Single changes to a minibinder against leucine-responsive regulatory protein

The starting design was a helical minibinder of 74 residues, modelled against leucine-responsive regulatory protein, a transcriptional regulator from Pseudomonadota.

Target sequence: MLDQIDKNLLAALQENAHLTAQDLSERLNMSASQAGRRRQKLEAEGYIKTYRAHVDAARIGLNVQAFVQVHLATHGPEQARNFARMIELRPEITSVWTLTGDADYLLRVYCADLAALNVLIHDVILPHPTVARVQSQIVMDQLKQDAPLPT

Starting binder sequence: SYEERFFAISRRFRAAIDRDLEEAKRLYRELIDLFEEFKASGLFEEDAPPRSRGAGYMMASAIEAYENKIKAAQ

Every complex described here was computed, and every binding outcome is a prediction from those models, not a measurement.

The binder met the target with its first and third helices. Helix 1 supplied charge pairs: E3 formed a salt bridge with target R90, while R11 and R14 both paired with target D123. Among them, binder F7 lay against target V119, D123 and V124. Helix 3 mostly supplied packing, with R53, Y57 and M58 covering the area around target M86 and L89, and S61 and A65 resting on the target loop that carries P129. Binder E64 hydrogen-bonded to target Q79, and binder R51 sat against target P91, between the like charge of R90 and the opposite charge of E92.

1. The prediction for R14->V placed it far below the starting design. On helix 1, the arginine had formed a salt bridge with target D123 and a hydrogen bond to the backbone of target H122. Valine is short and uncharged and can do neither, which probably explains why the mutant could not be placed reliably on the target. R14 was kept.

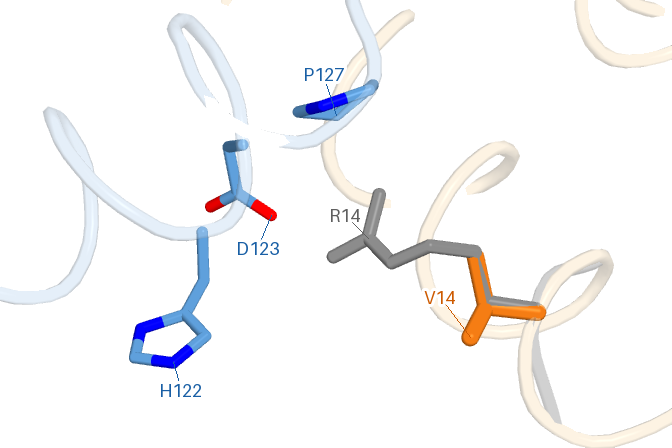
R14->V laid onto the earlier design's pose, with the old side chain in gray, the new one in orange and target H122, D123 and P127 in blue. Dashes in these pictures mark polar contacts in a single prediction; some don't hold up in repeat predictions, and the text doesn't count them.

2. With A60->E, the modelled association with the target improved. The alanine on helix 3 had made no consistent contact, whereas the longer glutamate reached target N82 and formed a hydrogen bond. A carboxylate is a good acceptor for an asparagine amide, so the gain likely came from putting an idle position to use. This mutant became the best design so far.

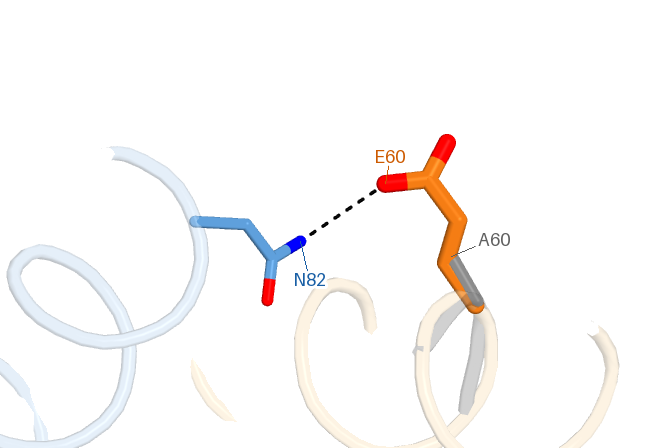
A60->E beside target N82.

3. When Y66->L was introduced, binding was predicted to weaken greatly. The tyrosine on helix 3 had only grazed target P127, yet with leucine the model found no dependable binding arrangement. Aromatic rings often sit well against proline, but so light a contact does not explain so large a loss. The tyrosine stayed.

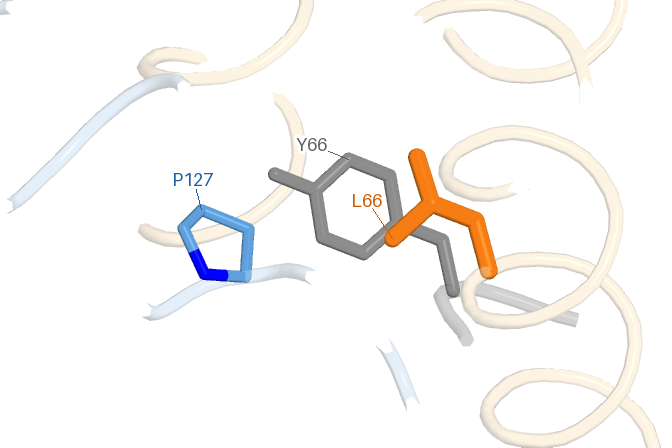
Y66->L beside target P127.

4. The computed effect of E3->G on binding was a large decrease. The glutamate near the start of helix 1 had paired with target R90, and without it the binder's placement became uncertain. Glycine removes the charge and also tends to loosen a helix, so either effect may have contributed. The change was dropped.

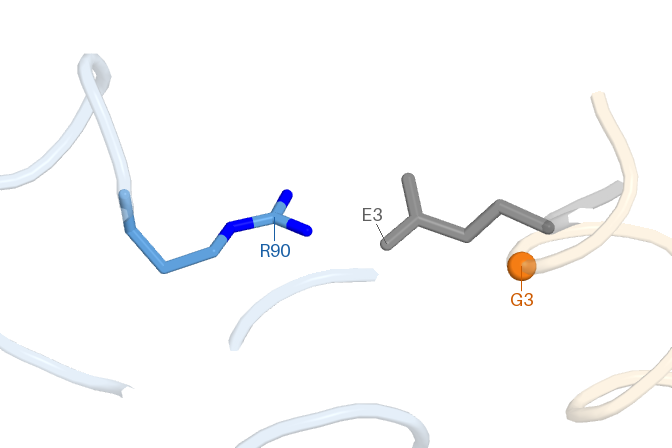
E3->G with target R90.

5. The R53->I mutant was predicted to bind less well than the best design so far. Arginine on helix 3 had leaned against target L89, and isoleucine did the same, so the contacts leave the loss unexplained. Arginine's charge may matter here, or the branched isoleucine may suit the helix less well. R53 was retained.

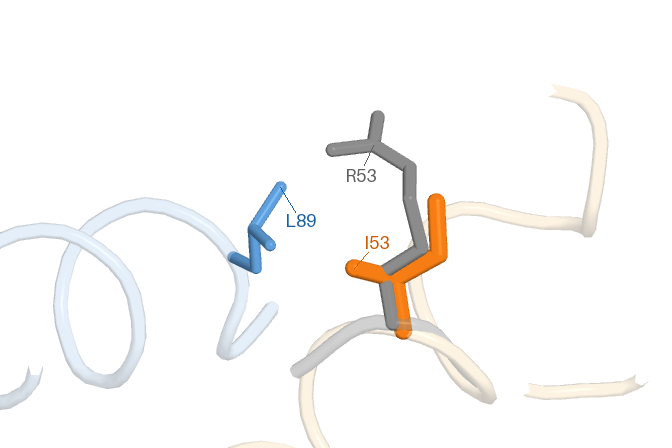
R53->I next to target L89.

6. Modelling put G54->M far behind the best design so far. This helix 3 glycine had made only glancing contact with target M86 and L89, and the methionine mutant had no trustworthy fit. Although those neighbours are hydrophobic, the helix probably passes too close to them to leave room for a long side chain. G54 stayed.

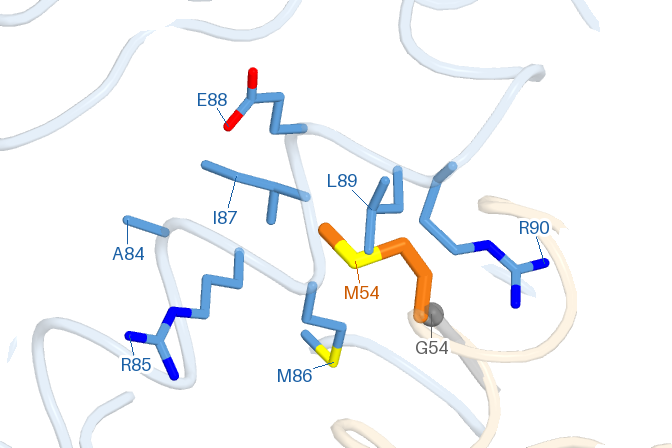
G54->M laid onto the earlier design's pose, along the target stretch from A84 to R90.

7. With Y57->E, the predicted association deteriorated sharply. The tyrosine had spread from helix 3 across target N82, R85, M86 and L89, while glutamate gave no convincing complex. It might in principle have paired with target R85, but replacing a broad ring with a charge beside methionine and leucine likely cost much more. The change was not kept.

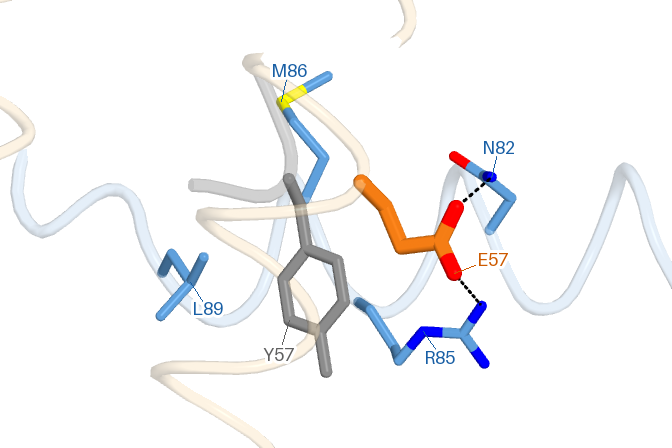
Y57->E among target N82, R85, M86 and L89.

8. Introducing R14->Y was expected to weaken binding severely. The arginine's links to target H122 and D123 gave way to a complex that could not be modelled with confidence. Tyrosine is large and can donate a hydrogen bond, yet like valine it fared badly, suggesting that this position depends on a positive charge near D123. Arginine remained.

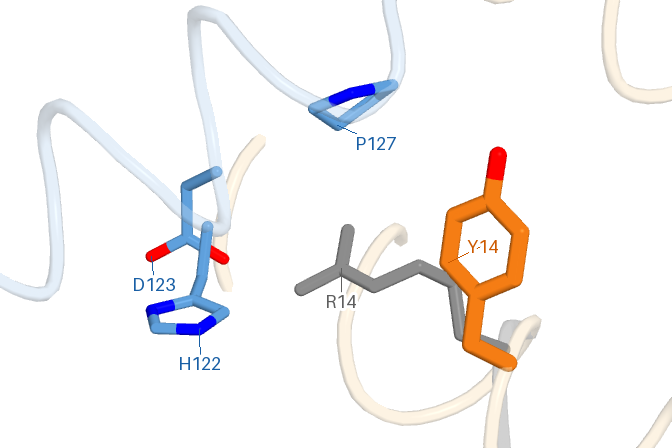
R14->Y laid onto the earlier design's pose, near target H122, D123 and P127.

9. For F7->Y, the computed result was a decrease in binding. The ring on helix 1 still lay against target V119, D123 and V124, and it gained a hydrogen bond to target R90. A backbone hydrogen bond also appeared between binder Y57 and target N82. These additions do not account for a loss, though the hydroxyl may have been costly to bury in a partly hydrophobic site. More hydrogen bonds need not mean a better design, and F7 was kept.

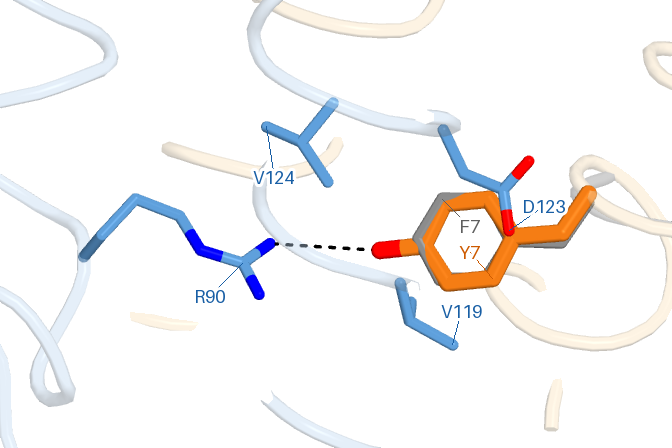
F7->Y with target R90, V119, D123 and V124.

10. The S61->T mutant was predicted to bind much worse. The serine on helix 3 had fitted against target H128 and P129, and with threonine the binder had no well-defined position. Threonine adds only a methyl group, but adds it close to the backbone, which suggests there was very little spare room. The change was discarded.

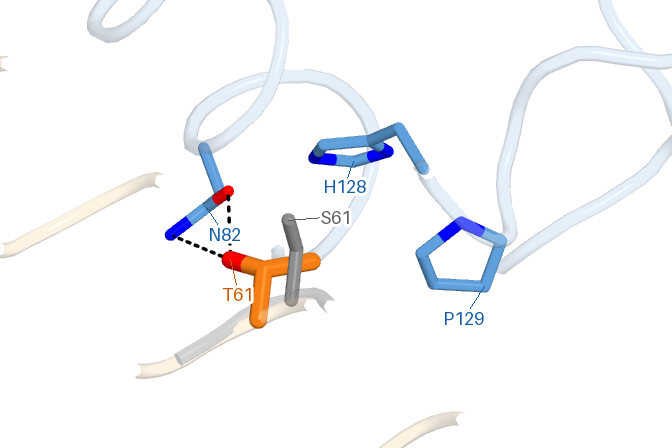
S61->T near target N82, H128 and P129.

11. The calculation ranked R53->M far below the best design so far. Methionine can mimic the flexible hydrocarbon stem of arginine, which had rested on target L89, but no reliable complex emerged. Since isoleucine had also lost ground, hydrophobic contact alone seemed insufficient, although no partner for arginine's charge was evident. R53 stayed.

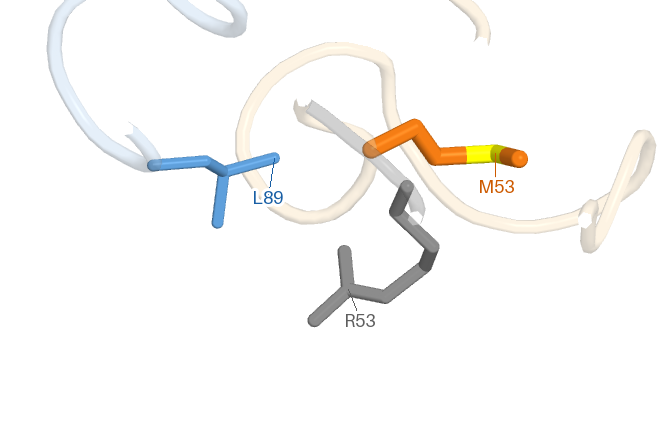
R53->M laid onto the earlier design's pose, beside target L89.

12. With S61->H, the modelled association fell away steeply. Where serine had tucked against target H128 and P129, histidine left the binding arrangement unresolved. Its rigid ring is much bigger than serine's hydroxyl, so crowding was a plausible cause, as it had been for threonine. The mutant was set aside.

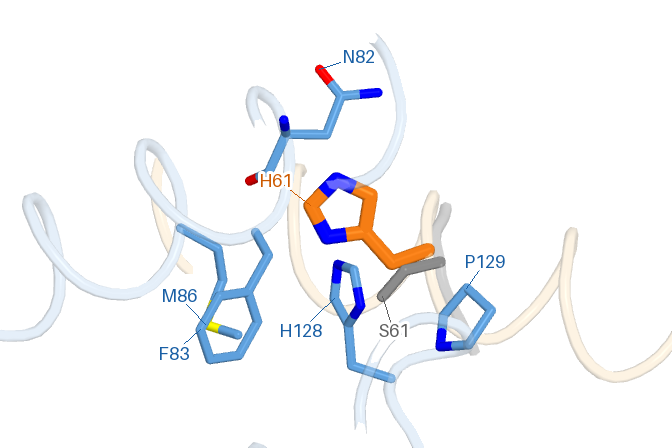
S61->H among target N82, F83, M86, H128 and P129.

13. When S61->R was introduced, binding was predicted to become far weaker. Serine's fit against target H128 and P129 was not replaced by any credible alternative. Branched, aromatic and now long, flexible side chains had all done poorly here, pointing to size as the shared problem. The best design so far still carried only A60->E.

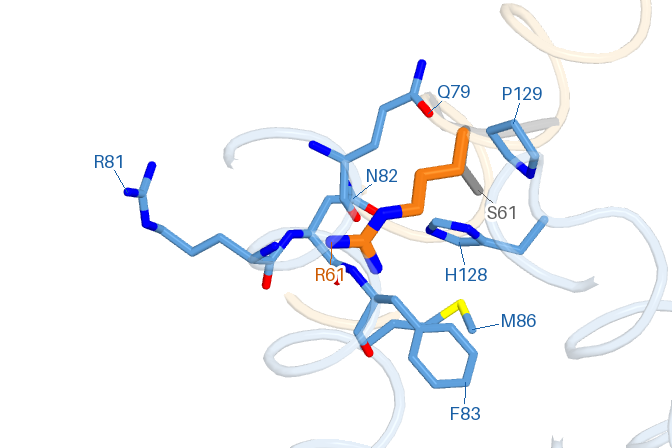
S61->R laid onto the earlier design's pose, with target residues including Q79, N82, M86, H128 and P129.

14. The computed effect of A65->G was an increase in binding. The alanine on helix 3 had pressed against target P129, whereas glycine only brushed P127 and P129. Binder S61 also lost its contact with P129. Reduced contact does not itself explain a gain, but removing the methyl group may have let the helix settle more comfortably against this target loop. The change was carried forward with A60->E.

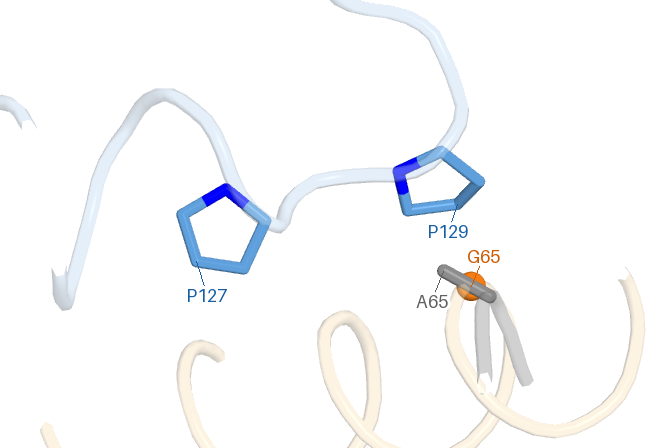
A65->G beside target P127 and P129.

15. The S61->G mutant was predicted to bind better. In the best design so far, serine had still rested on target H128, while glycine lightly touched N82, P127, H128 and P129. Together with the three larger replacements, this suggested that position 61 mainly needs to leave space for the target. Glycine was tried here only with G65 already present, so the gain may depend on that pairing. S61->G was kept.

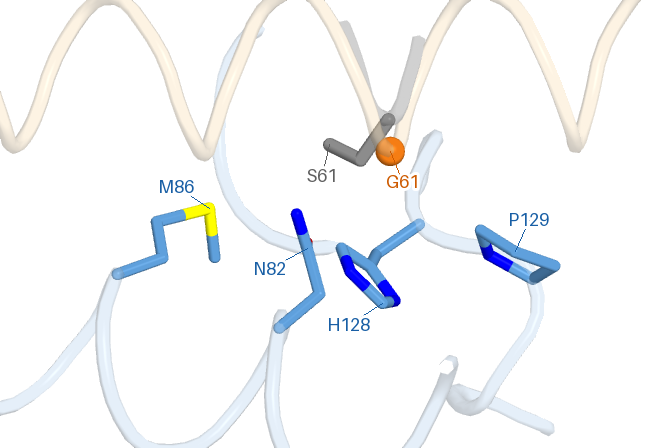
S61->G with target N82, M86, H128 and P129.

16. The prediction for Y57->Q fell far short of the best design so far. By this stage the tyrosine covered target N82, R85, M86 and L89, with a hydrogen bond to R85 and a backbone hydrogen bond to N82. Glutamine produced no dependable fit. Because it is neutral, the loss it shared with glutamate probably reflected the missing ring more than an unwelcome charge. Y57 remained.

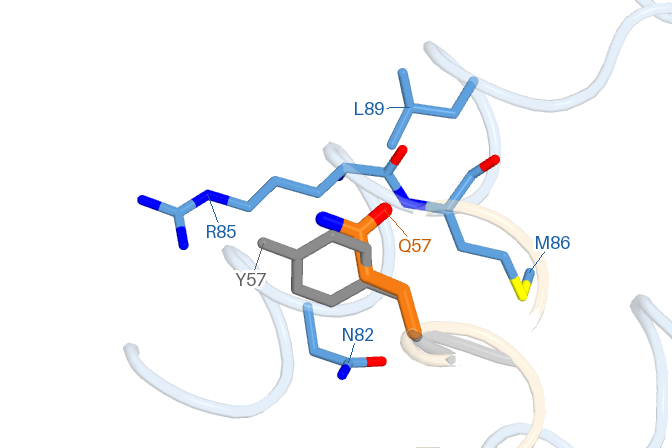
Y57->Q laid onto the earlier design's pose, among target N82, R85, M86 and L89.

17. With R53->M, now made in the design carrying G61 and G65, the predicted association deteriorated greatly. Arginine had still lain against target L89, and methionine again left the binder's position in doubt. The changes farther along helix 3 had apparently not relaxed the preference for arginine, which was retained.

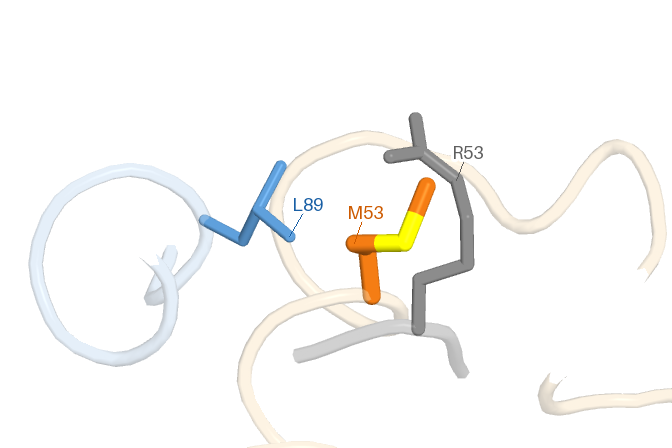
R53->M laid onto the earlier design's pose, with target L89.

18. When P50->R was introduced, binding was expected to stay about the same. The proline at the beginning of helix 3 had only skimmed target L89. Arginine lay against L89 and formed both a salt bridge with target E88 and a hydrogen bond to its backbone. These contacts brought no clear benefit, perhaps because ordering a flexible side chain and drawing it out of water offset them. P50 was kept.

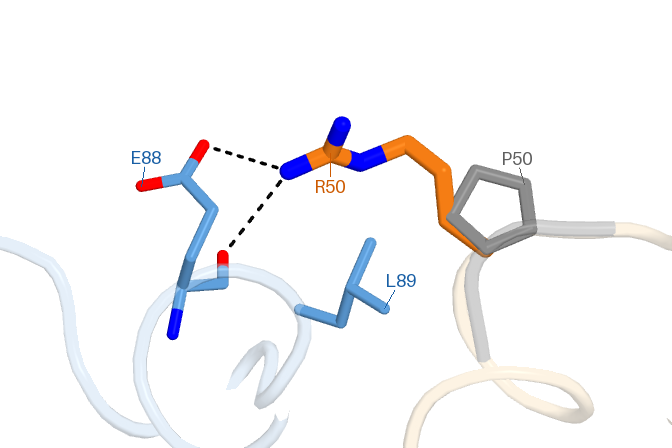
P50->R beside target E88 and L89.

The best design overall was mutant 15, which combined A60->E, S61->G and A65->G. It was predicted to bind far better than the starting design, and its interface was modelled with confidence.

Final binder sequence: SYEERFFAISRRFRAAIDRDLEEAKRLYRELIDLFEEFKASGLFEEDAPPRSRGAGYMMEGAIEGYENKIKAAQ

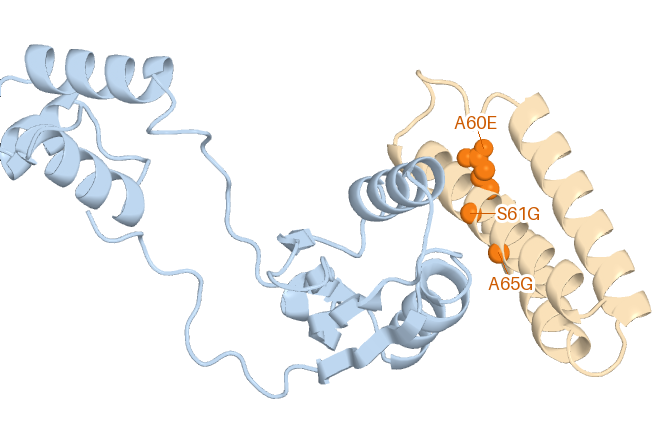
The whole final complex, with the target in pale blue, the binder in pale orange and the side chains that differ from the start as orange spheres.

Against this target, the predictions favor matched charges around a nonpolar ring on binder helix 1: an acid at position 3 for target R90, arginines at 11 and 14 for target D123, and phenylalanine at 7 for target V119 and V124. On helix 3, they favor tyrosine at 57 across the surface around target M86 and L89, glutamate at 60 for target N82, and, for less clear reasons, arginine at 53 and tyrosine at 66, which rested on target P127 in the final model. Binder R11, R51, M58 and E64 also contacted the target, but were never varied.

Where helix 3 appears to run closest to the target, at positions 54, 61 and 65, the predictions favor glycine. They argue against adding bulk at 54 or 61, removing the charges at 3, 14 or 53, giving up the rings at 57 or 66, and adding a hydroxyl at 7.